# Tuning an antibody Fv against NADH-quinone oxidoreductase subunit E

The target is subunit E of NADH-quinone oxidoreductase, the respiratory enzyme known as complex I. The sequence used here may represent just one domain of it.

Target sequence: MTPTLEKAANKRIAQYPDDQRRSAVLPLLHEVQHRHGFISPESIEWVAEKLGIAAIKVVEVVTFYPGFRQKAPGKLHFRVCRTLSCAMGGSYELMGKLCELTGIDRGSADTHKDPISVSPCGSYSVEYAECLASCGTAPVCLVNDDFHEGVTPEKAESLITQYES

Starting Fv, VH followed by VL: VH: EVQLVESGGGLVQPKGSLKLSCATSGFFFLLYHMHWVRQAPGKDLEWVARINSESYDYATYYAASVKDRITISRDDSQSMLYLEMNSLRSEDTAMYYCVRVQNLDGTFAMLFWGQGTTLTVSS VL: EIQMTQTTSSLSASLGDRVTISCRASQDVRKNVNWYQQQPDGAVKLLIYYASSLHSGVPSRFSGSGSGTDYSLTITNLEQEDIATYFCQQDYGAVSTFGGGTKLEIK

Computed backbone of the complex, before any changes:
């Protein structure tokens, strides 16, 4: 874990009496997810060790609360906007093409707590997003933190190749 | 310390069946994807099968050469990985490795390997 | 299935040499290639992931490169402990595959 995360974790733990350090589990997980984007297996083991609790208890918190992400985003993580305007502009078709090109099988991902779907190699991941900012020309997606407009299904392959240099 | 200890290998007749086991320790097994990889004597490494963690819906994947004859499974409560093999053939003779996957910078890689267990299919 | 081909099955080289081991995929694997070292005793170790990323603790004399269908592993300043068999592996498809391996020997 980074020095910055260690410092943040220690600050959160210090807000609790020594005999109640376990109460910091939720704040620590929020610090981890804010910095890493998900709760990794290594993070779960680190939180468990830092608080002196069993790792399974940390997993129980992660799975119970809806805001925690358990699947690692890939090197390329696509968030496809599915607001009504983007859906009408072809966002479902864009998602389908991205999954085809990356080998992702979404199956019944929309019914899972964690809507991220990951390729077998781990390098690609997708999810739908509700539009968080005013979208320009549909379809819209984020590639990691980069905003892209007018991303038709036909542009999906060049979009992936753009990031693989 | 991550430990992966394979067992259950041995001598088996053609068309027979066998179940390999991998006992794991030193990590919280239920969080990790697991593979089986084999190597025939003096030959190449050959990937056999993979089972993902519960968070990835226990998704399974198989090499075409073993599909429909082999089942990968796991017992998260006992930290055990299994490979059940049926209709064994002479080409299944190999050292079988239990492998734990690691996420490295947003990609999966086979980082931790056991010492292997030997399966021999003889006439 | 995506096939990985290492055309050179064995190499002989001298200590201090530079060697390059090639690996070709039957289709574009988008840099999803890993490299493994298998010691003579059978132990397997990850060297390179995602075509060119050096795994922690692996000596910097190892490097990987490539894209599309063509990938390579380069070892500079060859040392005695580098006597091993080297395998490439694609993990791009749902079914992973290894190359045939390249055995490195010291002259």

The site on the target includes a helical patch around P41, E45 and V59, loops spanning Q70 to K75 and V118 to S123, the strand residue Y124, and a helix bearing E157 and E164. Numbering runs sequentially along each chain, without an antibody numbering scheme. Binder residues are marked VH or VL, and unmarked residues belong to the target.

All structures here are modeled, so every effect on binding is a prediction rather than a measurement. Each variant is compared with its parent, the best design up to that point.

## VL Y92F

Following mutation of VL Y to F at position 92, the binder is predicted to bind more tightly. In CDR-L3, the tyrosine hydrogen-bonds to the backbone of target L101 and packs against Y124. Phenylalanine lacks the hydroxyl but keeps the Y124 contact and adds T102, while VL R30 takes over the bond to L101. The ring therefore seems more useful here than the hydroxyl. Although VH Y61 loses contact with P120, this variant becomes the parent.

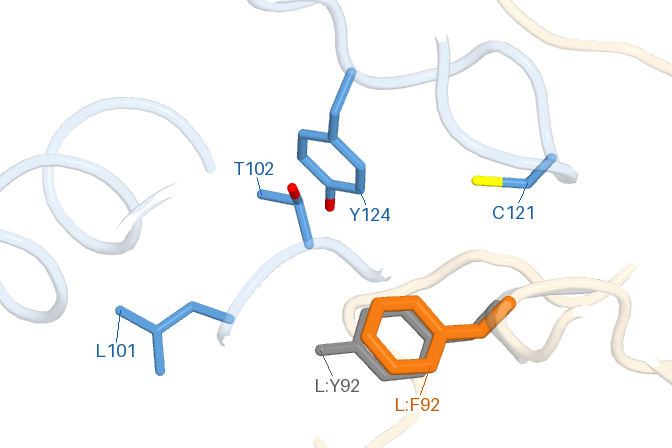
VL Y92F beside target L101, T102, C121 and Y124, with the old side chain gray, the new one orange and target residues blue. Throughout, dashed lines are the polar contacts of just the one model drawn; a bond that most other predictions lack is treated as absent in the text.

## VL R30K, N32H, D91W and F92Y

In terms of predicted binding, mutating VL R to K at position 30, N to H at 32, D to W at 91 and F to Y at 92 makes the binder far inferior to the parent. No reliable binding arrangement emerges. In the parent, VL R30 forms salt bridges with target E157 and E164, VL N32 hydrogen-bonds to S123 and Y124, and VL D91 lies against C121. Larger rings may crowd this area, but no single mutation can be blamed.

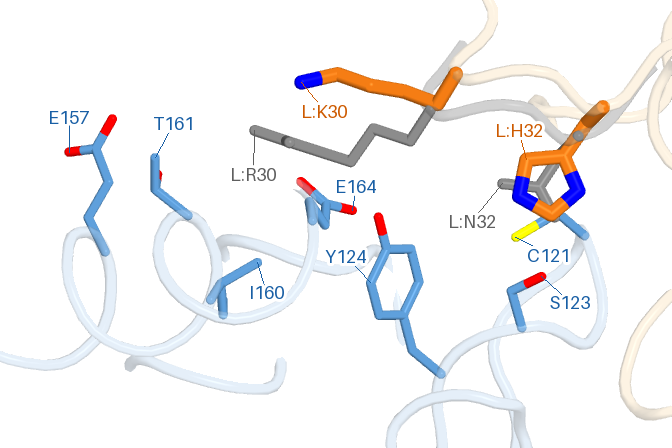
VL R30K and N32H near target C121, S123, Y124, E157 and E164.

## VH D105Q and T107H

Our model estimates that mutating VH D to Q at position 105 and T to H at 107, both in CDR-H3, boosts binding. VH residue 105 bonds to target K75 through its backbone either way. Histidine keeps the threonine's hydrogen bond to S123 but gives up its contacts with K75 and C121.

Nearby, VH G106 gains a backbone bond with S123, while VH L30 and S55 settle against V59 and Q70. The benefit may come from this wider adjustment. Both mutations are carried forward.

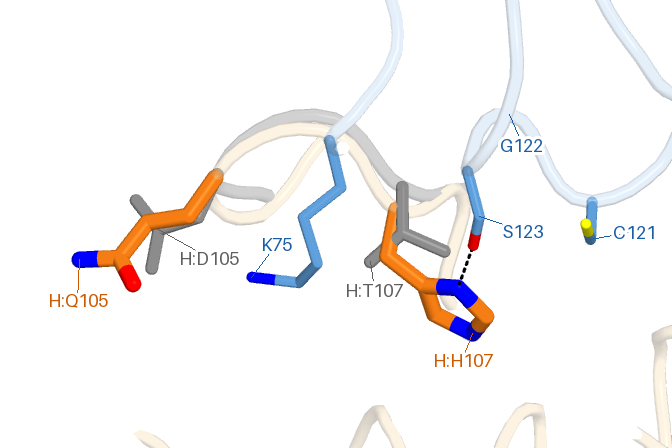
VH T107H and D105Q with target K75, C121, G122 and S123.

## VH F28R and Q105Y, VL R30T and G93L

Mutating VH F to R at position 28 and Q to Y at 105, with VL R to T at 30 and G to L at 93, has a strongly unfavorable predicted effect. The complex cannot be modeled with confidence. The parent's VH F28 rests on target E45, A55, I56 and V59, a largely nonpolar patch that probably suits arginine poorly. Threonine also cannot replace the salt bridges of VL R30. Either loss could contribute.

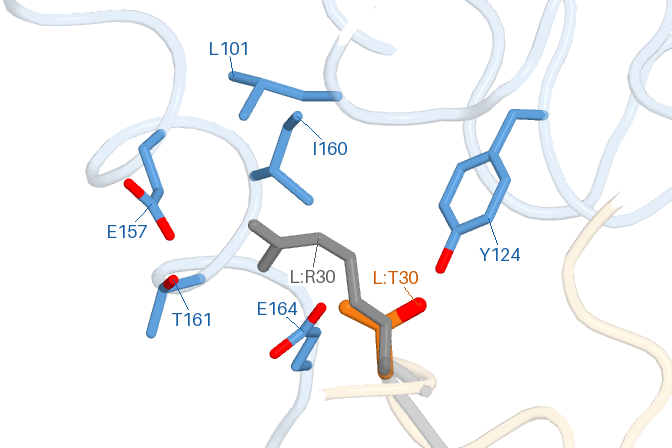
VL R30T, with the variant laid onto the earlier design's pose, near target Y124, E157 and E164.

## VH F28Y

Following mutation of VH F to Y at position 28, the binder is expected to bind less tightly. The CDR-H1 ring leaves target E45, A55, I56 and V59 and only grazes E42. Its neighbors shift too: VH L30 trades V59 for P41, VH L31 loses I44, and VH Y32 loses P41. Burying a hydroxyl without a partner is costly, which may explain why so small an addition displaces the loop. The parent stays.

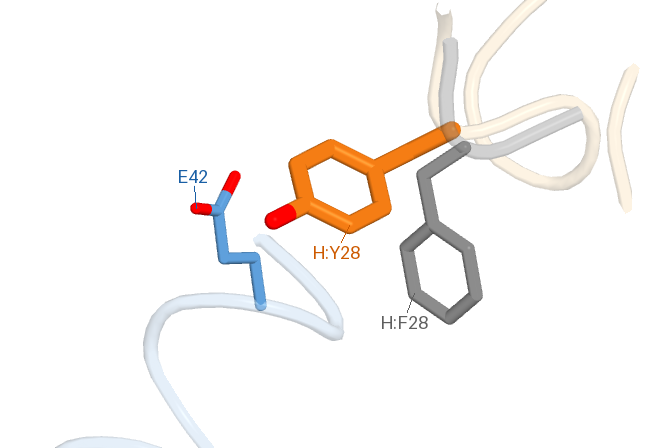
VH F28Y near target E42, with the old binder laid onto the new pose.

## VH S55A and VL D91N

For predicted binding, mutating VH S to A at position 55 and VL D to N at 91 leaves the binder on par with the parent. Alanine packs against target Q70 as serine does, suggesting that the hydroxyl is dispensable. Asparagine stays against C121 and adds a backbone bond with it. Around K75, VH H107 gains contact while VH Q105 and VL Y50 lose theirs. The changes appear to balance, and the parent is kept.

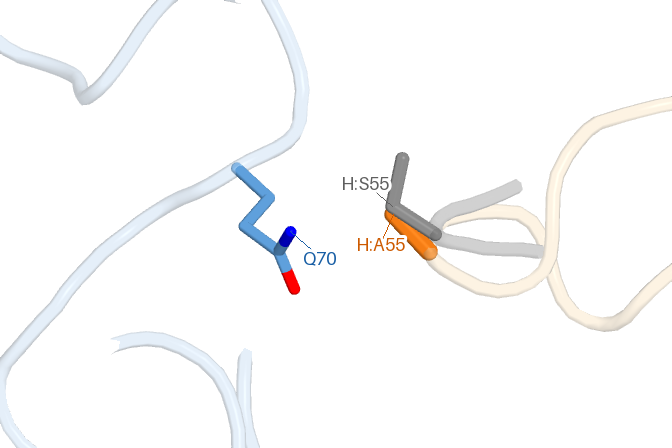
VH S55A beside target Q70.

## VH Q102L and VL N32S

The model estimates that mutating VH Q to L at position 102 and VL N to S at 32 sharply diminishes binding. Leucine cannot make the glutamine's hydrogen bond to target E42 and finds no lasting contact. Serine still touches C121 but loses the asparagine's bonds to S123 and Y124, perhaps because it is shorter. New packing by VL R30 and Y50 does not appear to compensate, though the cost of each mutation is unresolved.

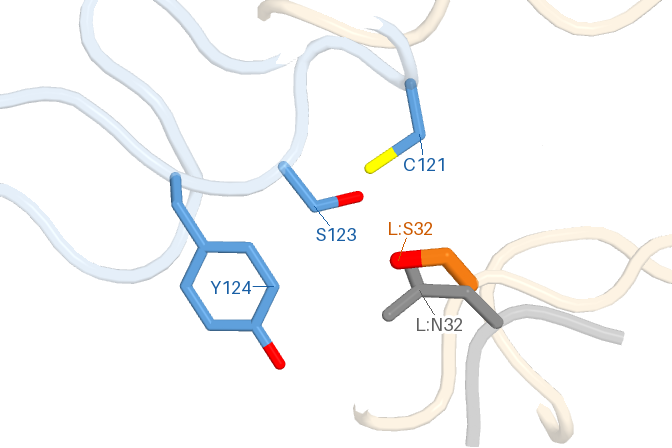
VL N32S with target C121, S123 and Y124.

## VH L31Y, Y32H, R50G and D57W

The computed effect of mutating VH L to Y at position 31, Y to H at 32, R to G at 50 and D to W at 57 is strongly unfavorable. VH Y31 keeps target P41 but loses I44. The other three new residues make no steady contact, forfeiting packing on P41 and hydrogen bonds to the P120 backbone and H112. VH F28 also slips off E45, A55 and I56. With both CDR-H1 and CDR-H2 disturbed, the damage may well be shared.

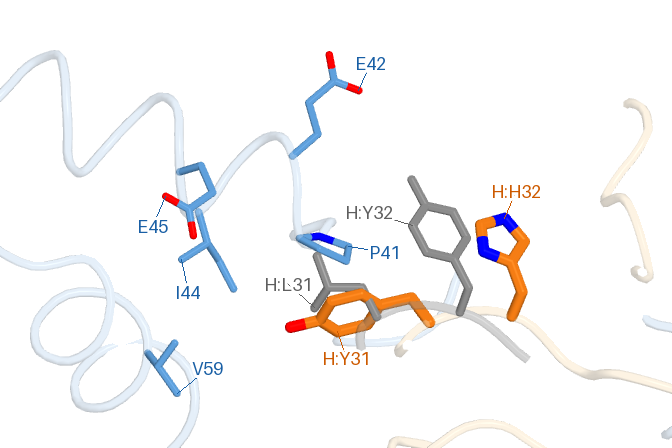
VH L31Y and Y32H near target P41, E42, I44, E45 and V59.

## VH Y32F

Following mutation of VH Y to F at position 32, the binder is predicted to bind far less tightly. Tyrosine packs against target P41, whereas phenylalanine holds no steady contact. VH L30, L31 and S55 also lose V59, I44 and Q70.

The hydroxyl may help position the loop beside this acidic helix. VH Y32 hydrogen-bonds to E45 in the starting design, but that bond is not evident in the parent, so the contacts do not fully explain the size of the loss.

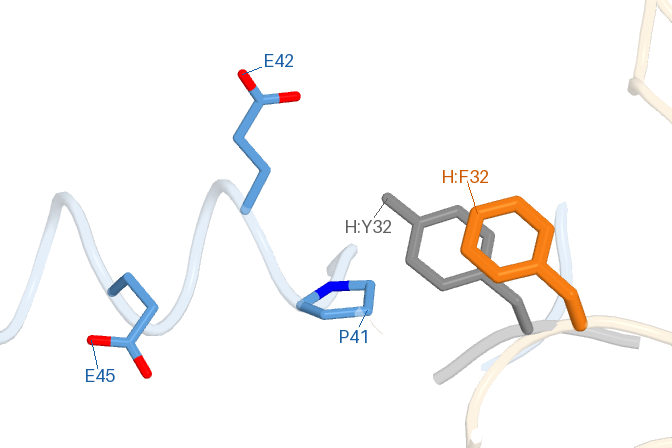
VH Y32F near target P41, E42 and E45.

## VL G93R

In modeled binding, mutating VL G to R at position 93 puts the binder level with the parent. Glycine only brushes target P120, while arginine reaches the E100 backbone with a hydrogen bond and packs on G103. VH S55 loses Q70. The new contacts may be too exposed to repay the cost of ordering a long, flexible side chain. The mutation is not retained.

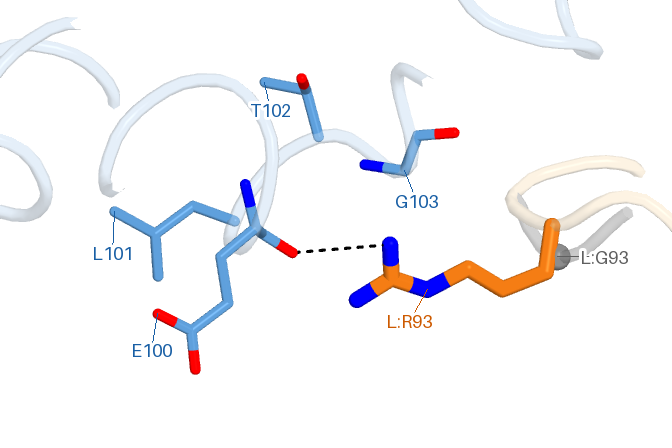
VL G93R with target E100, L101, T102 and G103.

## VH Y56M, D57I and H107N, VL G93F

Our model estimates that mutating VH Y to M at position 56, D to I at 57 and H to N at 107, with VL G to F at 93, greatly diminishes binding. It finds no convincing pose. In the parent, VH Y56 packs on target K71 and V118 and bonds to the A72 backbone, while VH D57 bonds to H112. Methionine and isoleucine side chains are poor hydrogen-bond partners, a plausible cause that cannot be separated from the other two mutations.

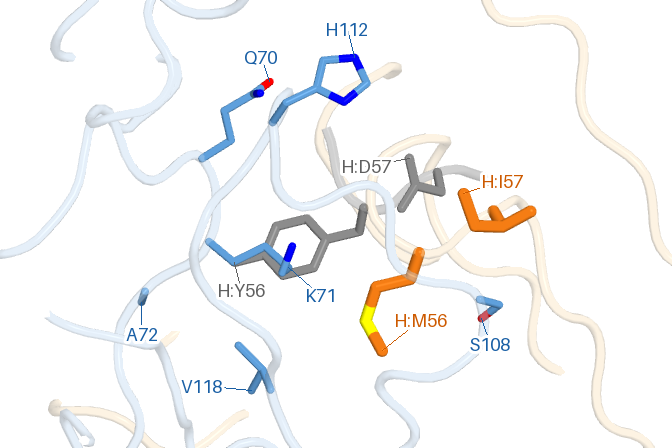
VH Y56M and D57I near target Q70, K71, A72, H112 and V118.

## VH Q102H and Q105N, VL R30N and Y50F

Mutating VH Q to H at position 102 and Q to N at 105, with VL R to N at 30 and Y to F at 50, is predicted to be highly unfavorable. The placement on the target becomes uncertain. VL R30 gives up the charge that pairs with target E157 and E164. The other mutations alter the parent's link to E42 and two of its contacts with K75, so the lost charge is only one candidate explanation.

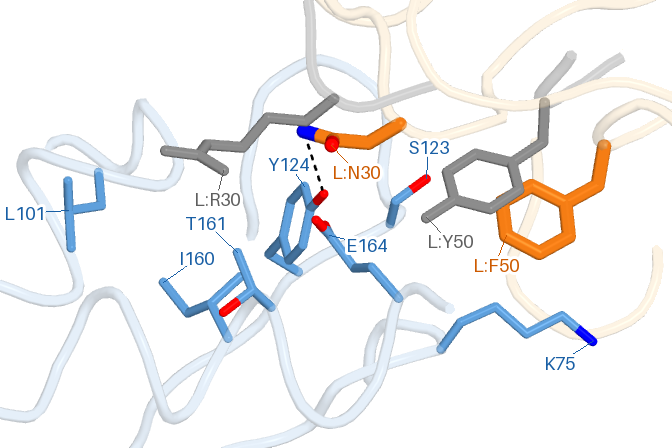
VL R30N and Y50F near target K75, S123, Y124 and E164.

## VH F28Y and Y56L

Following mutation of VH F to Y at position 28 and Y to L at 56, the binder is expected to bind much less tightly, and no dependable pose is found. Tyrosine at VH position 28 is already unfavorable alone. The steeper decline here suggests an added cost from losing VH Y56, since leucine offers neither its flat ring for target K71 and V118 nor a hydroxyl for A72.

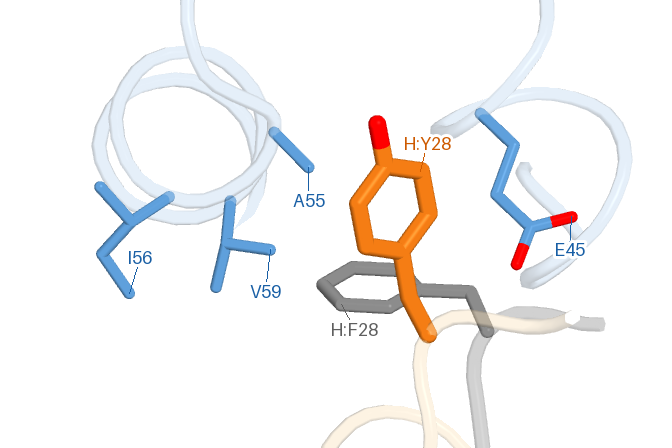
VH F28Y with target E45, A55, I56 and V59.

## VH E54H, S55A and N103I, VL D91N

In terms of predicted binding, mutating VH E to H at position 54, S to A at 55 and N to I at 103, with VL D to N at 91, makes the binder superior to the parent. VH H54 lightly touches target T63 and Q70, where glutamate has no steady contact. VH I103, like the asparagine, only skims A72. VH A55 keeps Q70, and VL N91 adds its backbone bond with C121.

Those last two mutations are neutral as a pair, which points to VH H54, VH I103 or the combination. The contacts do not settle the matter: VH H107 and F108 gain packing on K75 and P120, but CDR-H3 loses backbone bonds to K75 and S123. All four mutations enter the new parent.

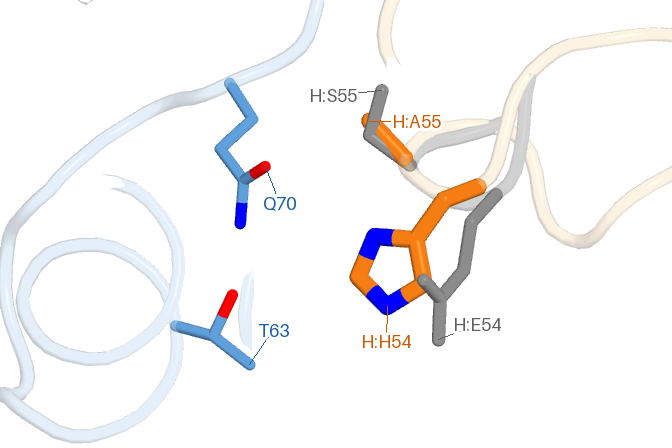
VH S55A and E54H beside target T63 and Q70.

## VL R30T and Y50W

The model estimates that mutating VL R to T at position 30 and Y to W at 50 diminishes binding. Threonine bonds to target Y124 and touches E164 but forms no salt bridges. Tryptophan packs on K75 and S123, where the tyrosine makes only glancing contact with the target. Meanwhile VH G106 and VL N91 lose their backbone bonds with K75 and C121. The added packing apparently fails to cover these polar losses, and the parent stands.

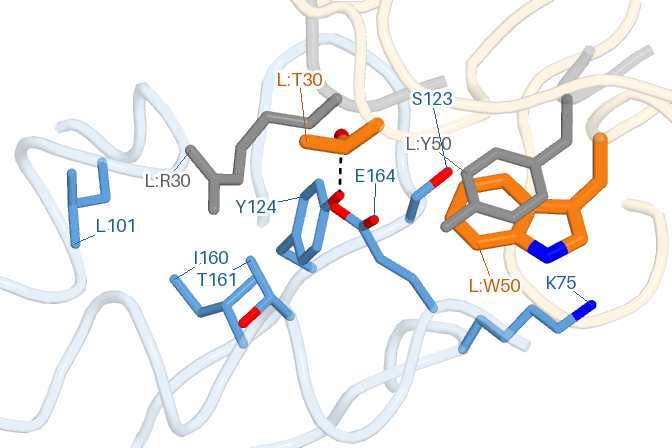
VL R30T and Y50W near target K75, S123, Y124 and E164.

## VH F28L, I103T, Q105D and H107S

The computed effect of mutating VH F to L at position 28, I to T at 103, Q to D at 105 and H to S at 107 is roughly null. Leucine retains only target A55, but VH L31 moves onto V59, perhaps compensating. VH T103 still grazes A72, VH D105 makes a backbone bond to K75, and VH S107 keeps the S123 bond while losing K75 packing. The parent is retained.

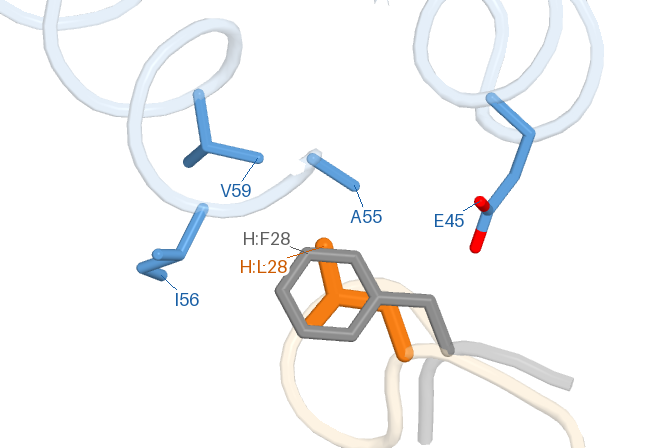
VH F28L with target E45, A55, I56 and V59.

## What the target wants from a binder

The best design carries VH H54, A55, I103, Q105 and H107 with VL N91 and F92. It is predicted to bind far better than the starting Fv, through a confidently modeled interface.

Final Fv, VH followed by VL: VH: EVQLVESGGGLVQPKGSLKLSCATSGFFFLLYHMHWVRQAPGKDLEWVARINSHAYDYATYYAASVKDRITISRDDSQSMLYLEMNSLRSEDTAMYYCVRVQILQGHFAMLFWGQGTTLTVSS VL: EIQMTQTTSSLSASLGDRVTISCRASQDVRKNVNWYQQQPDGAVKLLIYYASSLHSGVPSRFSGSGSGTDYSLTITNLEQEDIATYFCQQNFGAVSTFGGGTKLEIK

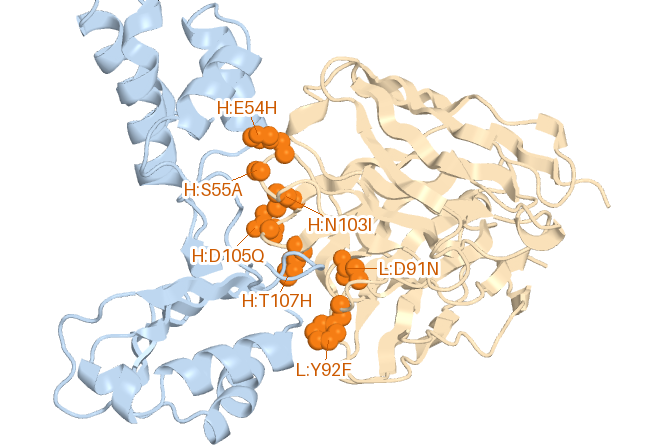
The final complex, with the target pale blue, the binder pale orange and side chains that differ from the start as orange spheres.

On the target's helical patch, the predictions favor nonpolar side chains at VH positions 28, 30 and 31, with tyrosine at VH 32 against P41. Phenylalanine also suits VL 92, beside T102. Hydroxyls must be judged site by site: the models disfavor adding one at VH 28 or VL 92 and removing the one at VH 32.

Across the target loops, they favor keeping the hydrogen bonds of VH R50, Y56 and D57 and VL N32, along with CDR-H3 backbone bonds to K75 and C121 and a side chain at VH 107 that can bond to S123. The acidic residues appear to want VH Q102 at E42 and VL R30 at E157 and E164. The evidence for these polar positions comes from combined mutations and is less specific.

VH positions 55, 103 and 105 and VL 93 seem more tolerant. The predictions chiefly argue against dislodging CDR-H1 or giving up established hydrogen bonds and salt bridges for extra bulk.